Q: The target is a type II toxin-antitoxin system VapC family toxin from Cyanophyceae.

Target sequence: MPRYILDTDHISLLLGGHQPTRDRVFQSLSDCQITVISVQEVFNGWTGRLGSNNERIAVYERLYITTQLFQRITIVNYDEVADQVYQQIIQANSNLAKRRIENDIRIAAIALANQATIVTRNYRDFNLVPGLQIEDWSL

Starting nanobody, numbered sequentially along the chain: DVQLQASGGGSVQAGGSLRLSCVASQNTFNFYLIGWYRQVPGSQRERVALIYLELIIYAGSVEGRFTISRDNAKNSIYLQMNNLKPEDSAVYYCRAQSKGTYWGQGTQVTVSS

Predicted starting complex, target first:
Amino acid sequence: MPRYILDTDHISLLLGGHQPTRDRVFQSLSDCQITVISVQEVFNGWTGRLGSNNERIAVYERLYITTQLFQRITIVNYDEVADQVYQQIIQANSNLAKRRIENDIRIAAIALANQATIVTRNYRDFNLVPGLQIEDWSL
Amino acid sequence: DVQLQASGGGSVQAGGSLRLSCVASQNTFNFYLIGWYRQVPGSQRERVALIYLELIIYAGSVEGRFTISRDNAKNSIYLQMNNLKPEDSAVYYCRAQSKGTYWGQGTQVTVSS
């Protein structure tokens, strides 16, 4: 019973119209999820650009489109179980805290807590998490 | 490639005990995550107990009554279920995860009052 959690990079591919990613996701939309961590990252990226007057209309249009995507896909919360798994990952390998990848580790913890495969282009960082299933749909 | 064979289910009166077993077709050394899940018809599968590395988590409804364990020498995963209640009736599935995720076929637990 496959469940897939799309990392932030794949959300960007969907929003940017990358056809192979779109085809794969919409074939199996009920099996695909995103995390509230990625929602945070996407919104932080856009709101950081609101200081530019040249980009305000484009930023709000992108936020609007993003909310439409988020209404169609399941968003997985960061709950107490995910937080406990996160702490265990860090305790097992404290060097991960030095890599400044806390959000990636939180996404990984959500995936482990929810029996999901992470779909990401960032194999290098996610592969450091014991037991994590990883796929890349951007190829 | 890894196959998990679940057993130990059955019918029991409320207050009784059962021990579920899940035997892996190969050694369990590389299983970083193991768990037990349960499902009643028409509902989503819910997590009952989980071991991830040194972390052990139980669903609130079973805490204090159920104990998850593993025995790598026997390639086995266990769920000891004590003080069973009718609401514990479900199909119980074991899970193991390394680089792949593996599920047992399920074993029925039925608790009558």

A: Every structure here, and every gain, loss or lack of change, is estimated by computation and not measured.

Q: What does Leu55Met do in the nanobody's CDR2 loop?

A: It is strongly disfavored by the calculation. Leu55 packs against Gln84, Val85 and Gln88 on a target helix, whereas with methionine the nanobody cannot be placed reliably. Both side chains are hydrophobic, so leucine's compact, branched shape may be what matters. The starting design remains the running best.

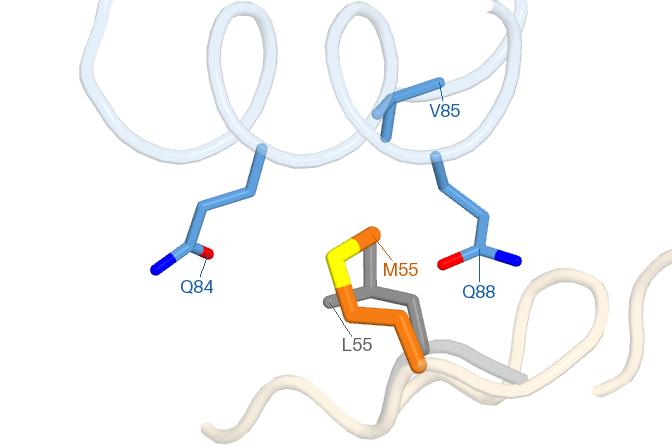
Leu55Met beside target Gln84, Val85 and Gln88, with the old side chain gray, the new one orange and target residues blue. Only one of the repeated predictions is pictured each time, with dashes for its possible hydrogen bonds; the text follows the consensus of the predictions, so the two can differ.

Q: And Leu55Trp at the same position?

A: This swap is expected to hurt badly and is dropped. No dependable model of the complex emerges. A broad, rigid indole probably fits poorly where leucine meets the helix.

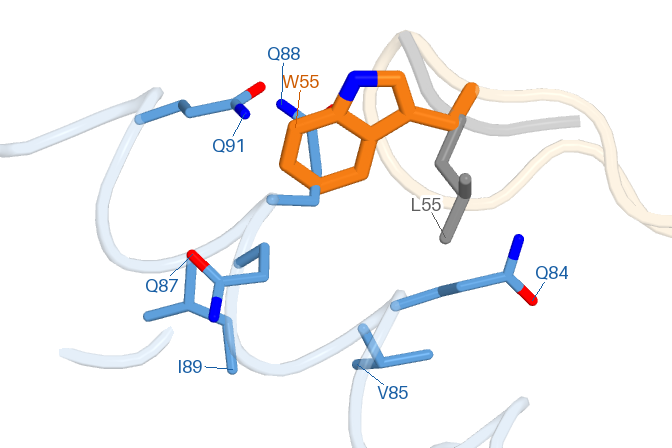
Leu55Trp, overlaid on the earlier pose, near target Gln84, Val85, Gln88 and Ile89.

Q: How does Tyr52Glu, also in CDR2, fare?

A: The calculation strongly disfavors it, so tyrosine stays. Tyr52 lies against target Val85, Gln88, Ile89 and Leu112 and hydrogen-bonds to the backbone of Pro130. Glutamate leaves the binding mode uncertain, plausibly because it replaces the ring with a charge on a largely hydrophobic patch.

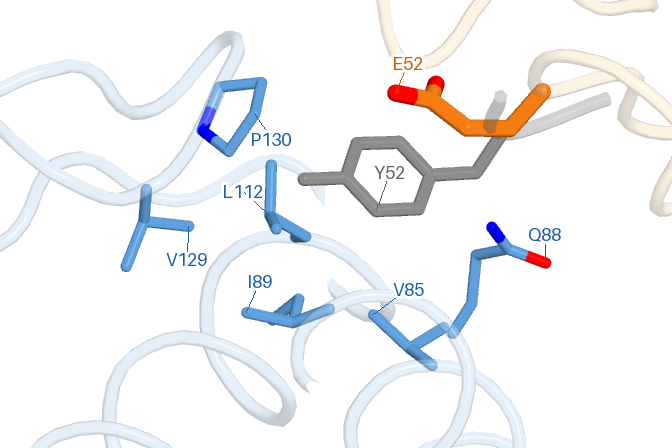
Tyr52Glu, overlaid on the earlier pose, among target Val85, Gln88, Ile89, Leu112 and Pro130.

Q: What about Leu53Phe + Gly100Tyr?

A: The pair is expected to hurt greatly, and neither swap is kept. Leu53 in CDR2 rests on target Gln88 and Pro130, while Gly100 in CDR3 only grazes Gln133. With both enlarged, there is no trustworthy placement. Crowding or the loss of glycine's flexibility could be responsible, but this design cannot separate them.

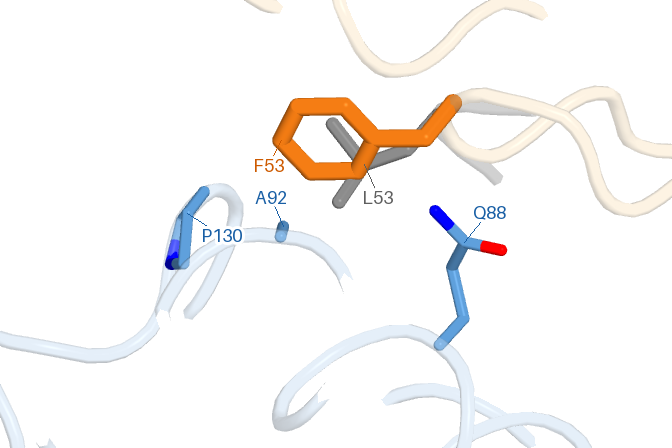
Leu53Phe near target Gln88, Ala92 and Pro130.

Q: What happens with Glu54Asn + Leu55Ser in CDR2?

A: This design is heavily disfavored and set aside. Glu54 hardly reaches target Gln88, whereas Leu55 is well seated on the helix, and the new design has no convincing docked arrangement. Losing leucine's hydrophobic surface seems the likelier cause, given the other swaps at 55, though asparagine may contribute.

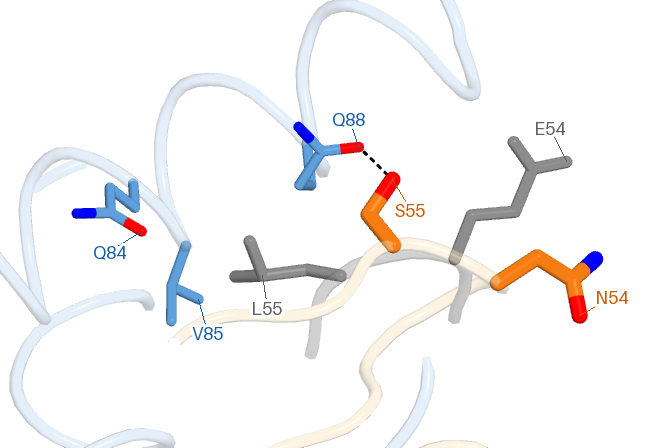
Glu54Asn + Leu55Ser beside target Gln84, Val85 and Gln88.

Q: What does Ile57Asp do further along CDR2?

A: It is expected to hurt severely, leaving the starting design as the running best. Ile57 covers target Val81 and Gln84, and with aspartate the modelled complex becomes unreliable. A short, charged side chain is presumably a poor partner for valine's nonpolar surface.

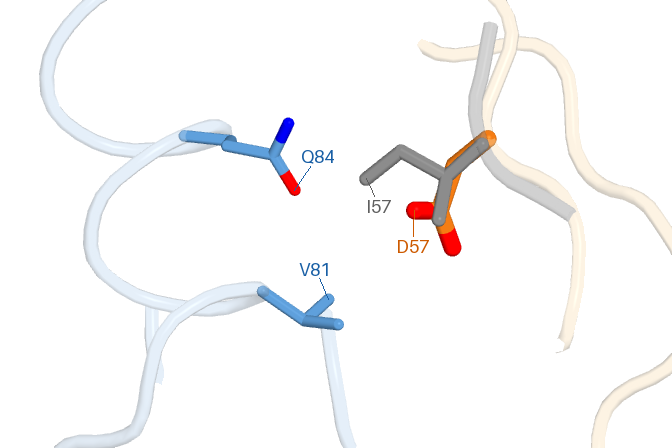
Ile57Asp, overlaid on the earlier pose, near target Val81 and Gln84.

Q: How about Tyr32Phe in CDR1?

A: The calculation finds little difference, and the swap is not adopted. Either ring sits against Pro130 and Gly131 in a target loop, suggesting that the hydroxyl adds little.

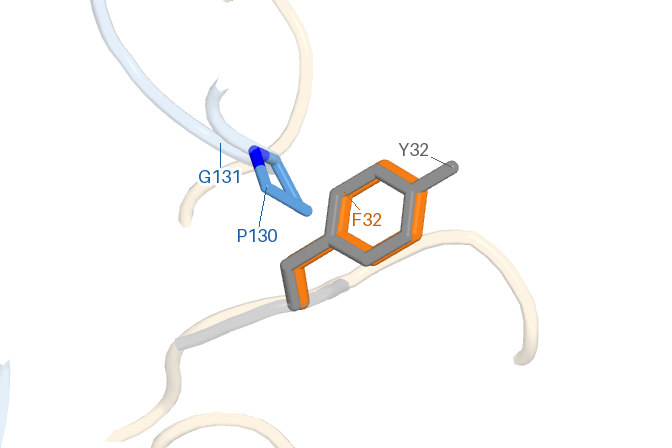
Tyr32Phe against target Pro130 and Gly131.

Q: And Thr101Ser in CDR3?

A: This swap is favored by the calculation and enters the running best. Serine keeps the hydroxyl and sheds a methyl group, but both residues merely brush Gln133 on a target strand. The contacts do not explain the gain.

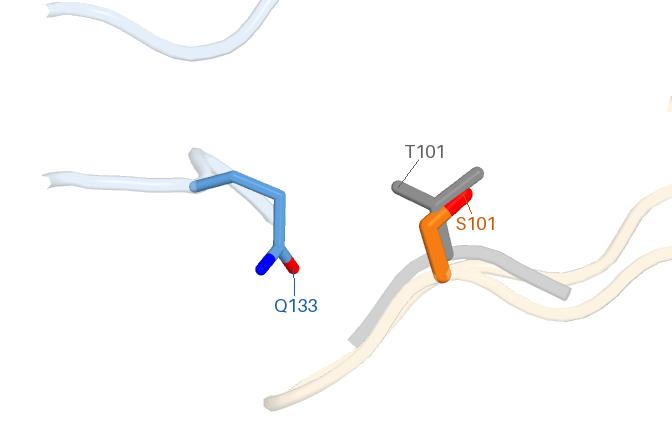
Thr101Ser near target Gln133.

Q: With Ser101 in place, what does Gln97Asn do in CDR3?

A: It is expected to help and is carried forward. Both amides hydrogen-bond to the backbone of target Gly131, but glutamine leans on Gln133 while asparagine settles against Gly131 itself. The shorter side chain may make the same bond with less flexibility to give up.

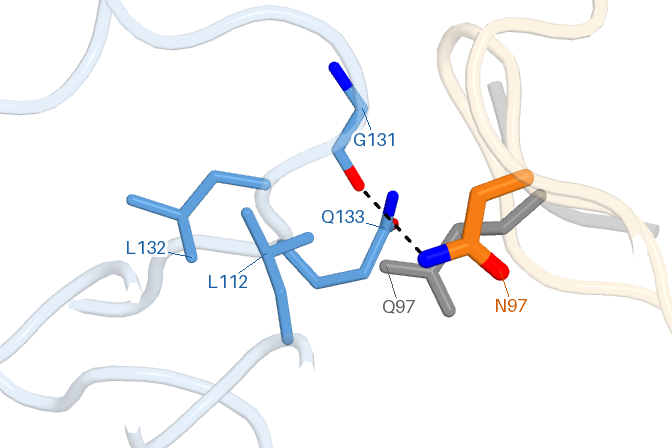
Gln97Asn near target Leu112, Gly131, Leu132 and Gln133.

Q: What comes of adding Glu54Lys + Ser98Gly?

A: The calculation favors the pair, and both join the running best. Before and after, position 54 only skims target Gln88, and position 98 in CDR3 only skims Gly131 and Gln133. The nanobody's Lys99 even loses its backbone hydrogen bond to Gln133. Reversed charge or a freer loop might matter, but the contacts offer no explanation and neither swap can be credited alone.

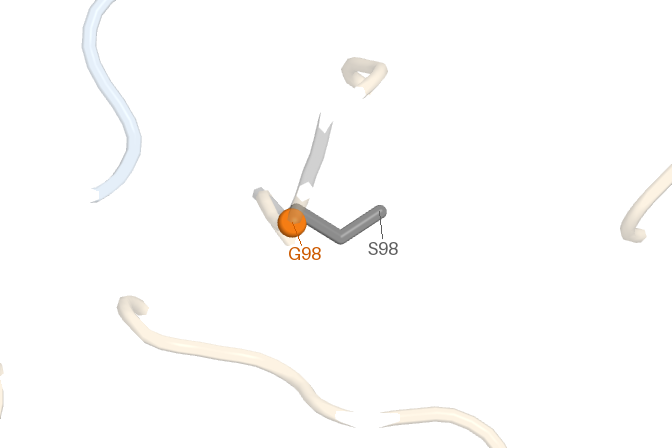
Ser98Gly, with no target residue close enough to be drawn.

Q: How does Ile57Leu + Arg95Phe compare?

A: It is expected to neither help nor hurt appreciably, so the running best stands. Leucine meets target Val81 and Gln84 as isoleucine does, and phenylalanine takes over arginine's contact with Gln115 from CDR3. The nanobody's Ser101, which packs against Gln133 in the running best, loses that contact. Both positions seem to allow some variety, although opposing effects could cancel.

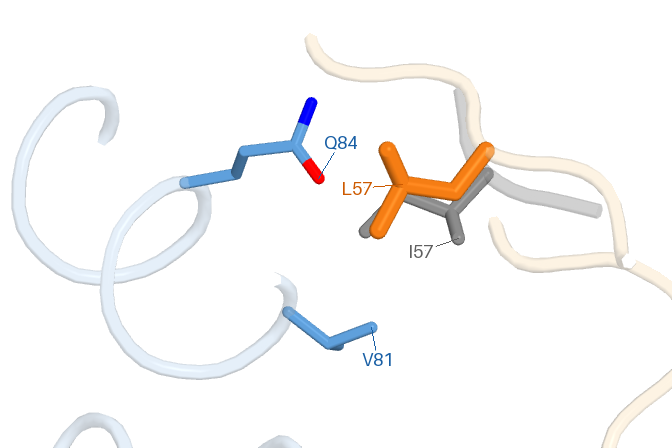
Ile57Leu beside target Val81 and Gln84.

Q: What about Leu53Ile + Arg95Gln?

A: This design is favored by the calculation and becomes the running best. Isoleucine keeps leucine's contacts with target Gln88 and Pro130 and also reaches Ala92, while the backbone of the nanobody's Lys54 gains a hydrogen bond to Gln88. Gln95 lies against target Gln115, as arginine does. A closer fit of CDR2 to the helix is a plausible reason, but the two swaps are not tested apart.

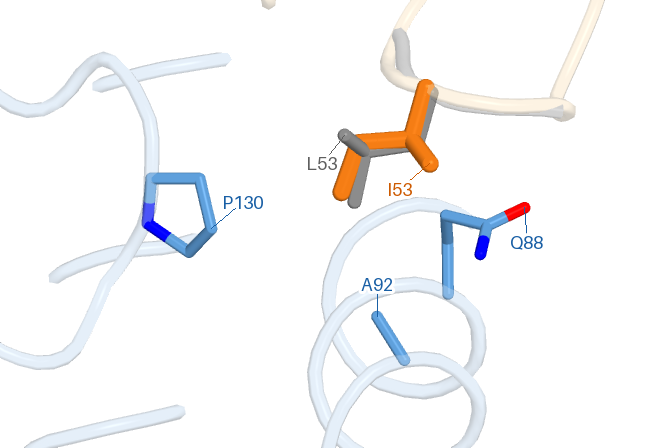
Leu53Ile among target Gln88, Ala92 and Pro130.

Q: From there, what does Ile53Phe do?

A: It is expected to hurt, so isoleucine stays. The ring touches the same target residues, Gln88, Ala92 and Pro130, but the bond from the nanobody's Lys54 backbone to Gln88 disappears. The extra bulk may nudge the loop out of position.

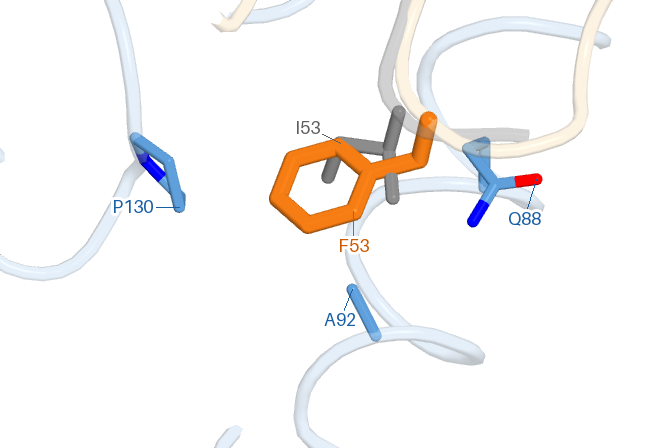
Ile53Phe among target Gln88, Ala92 and Pro130.

Q: And Ile53Tyr + Ser101Leu?

A: The pair is disfavored and not kept. Tyrosine still meets target Gln88, Ala92 and Pro130, and leucine, like serine, rests on Gln133. The nanobody gains a bond from the Gly98 backbone to Gln133, but loses the Lys54 bond to Gln88 and the packing of Tyr52 on Pro130. The resemblance to Ile53Phe points toward the ring, without clearing Leu101.

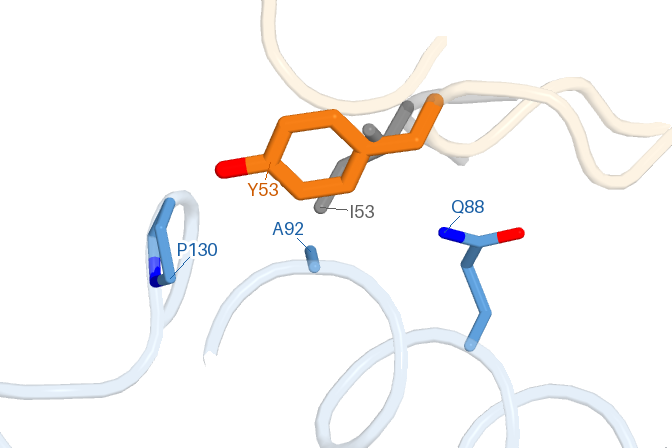
Ile53Tyr near target Gln88, Ala92 and Pro130.

Q: What is the effect of Ile53Val + Lys54Val?

A: Together they are expected to hurt greatly, and the running best is unchanged. The smaller Val53 retains target Gln88 but loses Ala92 and Pro130. Val54 scarcely meets Gln88, and the backbone hydrogen bonds to it from nanobody positions 54 and 55 both vanish. Shorter reach at 53, an altered loop shape from branching at 54, or both could be at work.

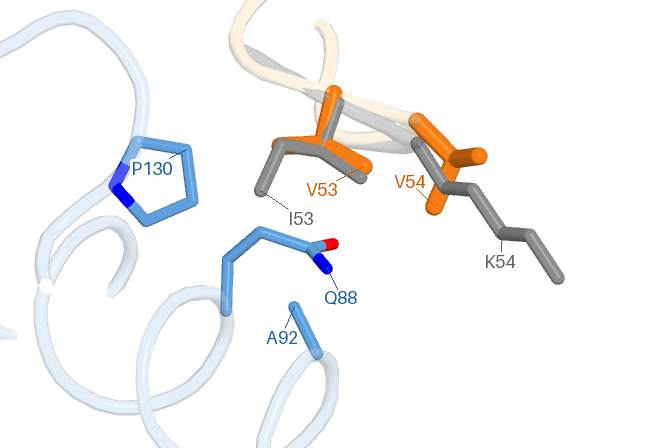
Ile53Val + Lys54Val near target Gln88, Ala92 and Pro130.

Q: Which design is best overall?

A: It is the one carrying Leu53Ile + Glu54Lys + Arg95Gln + Gln97Asn + Ser98Gly + Thr101Ser. The calculation strongly favors it over the start and models its interface with confidence.

Final sequence: DVQLQASGGGSVQAGGSLRLSCVASQNTFNFYLIGWYRQVPGSQRERVALIYIKLIIYAGSVEGRFTISRDNAKNSIYLQMNNLKPEDSAVYYCQANGKGSYWGQGTQVTVSS

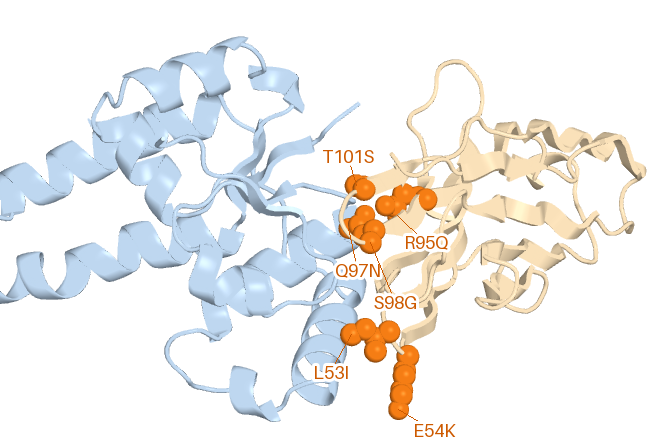
The whole final complex, with the target pale blue, the nanobody pale orange and side chains that differ from the start as orange spheres.

Q: What does this target want from a binder?

A: The predictions favor a closely fitted, hydrophobic CDR2 along the target helix running through Val81 to Ala92. That means Tyr52 on Val85, Ile89 and Leu112, leucine at 55, and isoleucine or perhaps leucine at 57. Isoleucine suits 53, where it spans Ala92 and Pro130, with the backbone at 54 and 55 hydrogen-bonded to Gln88.

Around this core, they favor a short amide at 97 bonding to the backbone of target Gly131, and serine over threonine at 101. Either tyrosine or phenylalanine serves at 32. Lys54, Gln95 and Gly98 belong to favored pairs, so their individual value is unknown. The nanobody's Leu33 contacts target Leu112, its Arg47 meets Val81 and Ala113, and its Tyr37 and Trp103 meet Gln115, though none of these is varied.

The predictions argue against acidic side chains at 52 or 57, methionine or tryptophan at 55, and aromatic rings at 53. They also disfavor serine at 55 and valines at 53 and 54, though those appear only in paired swaps.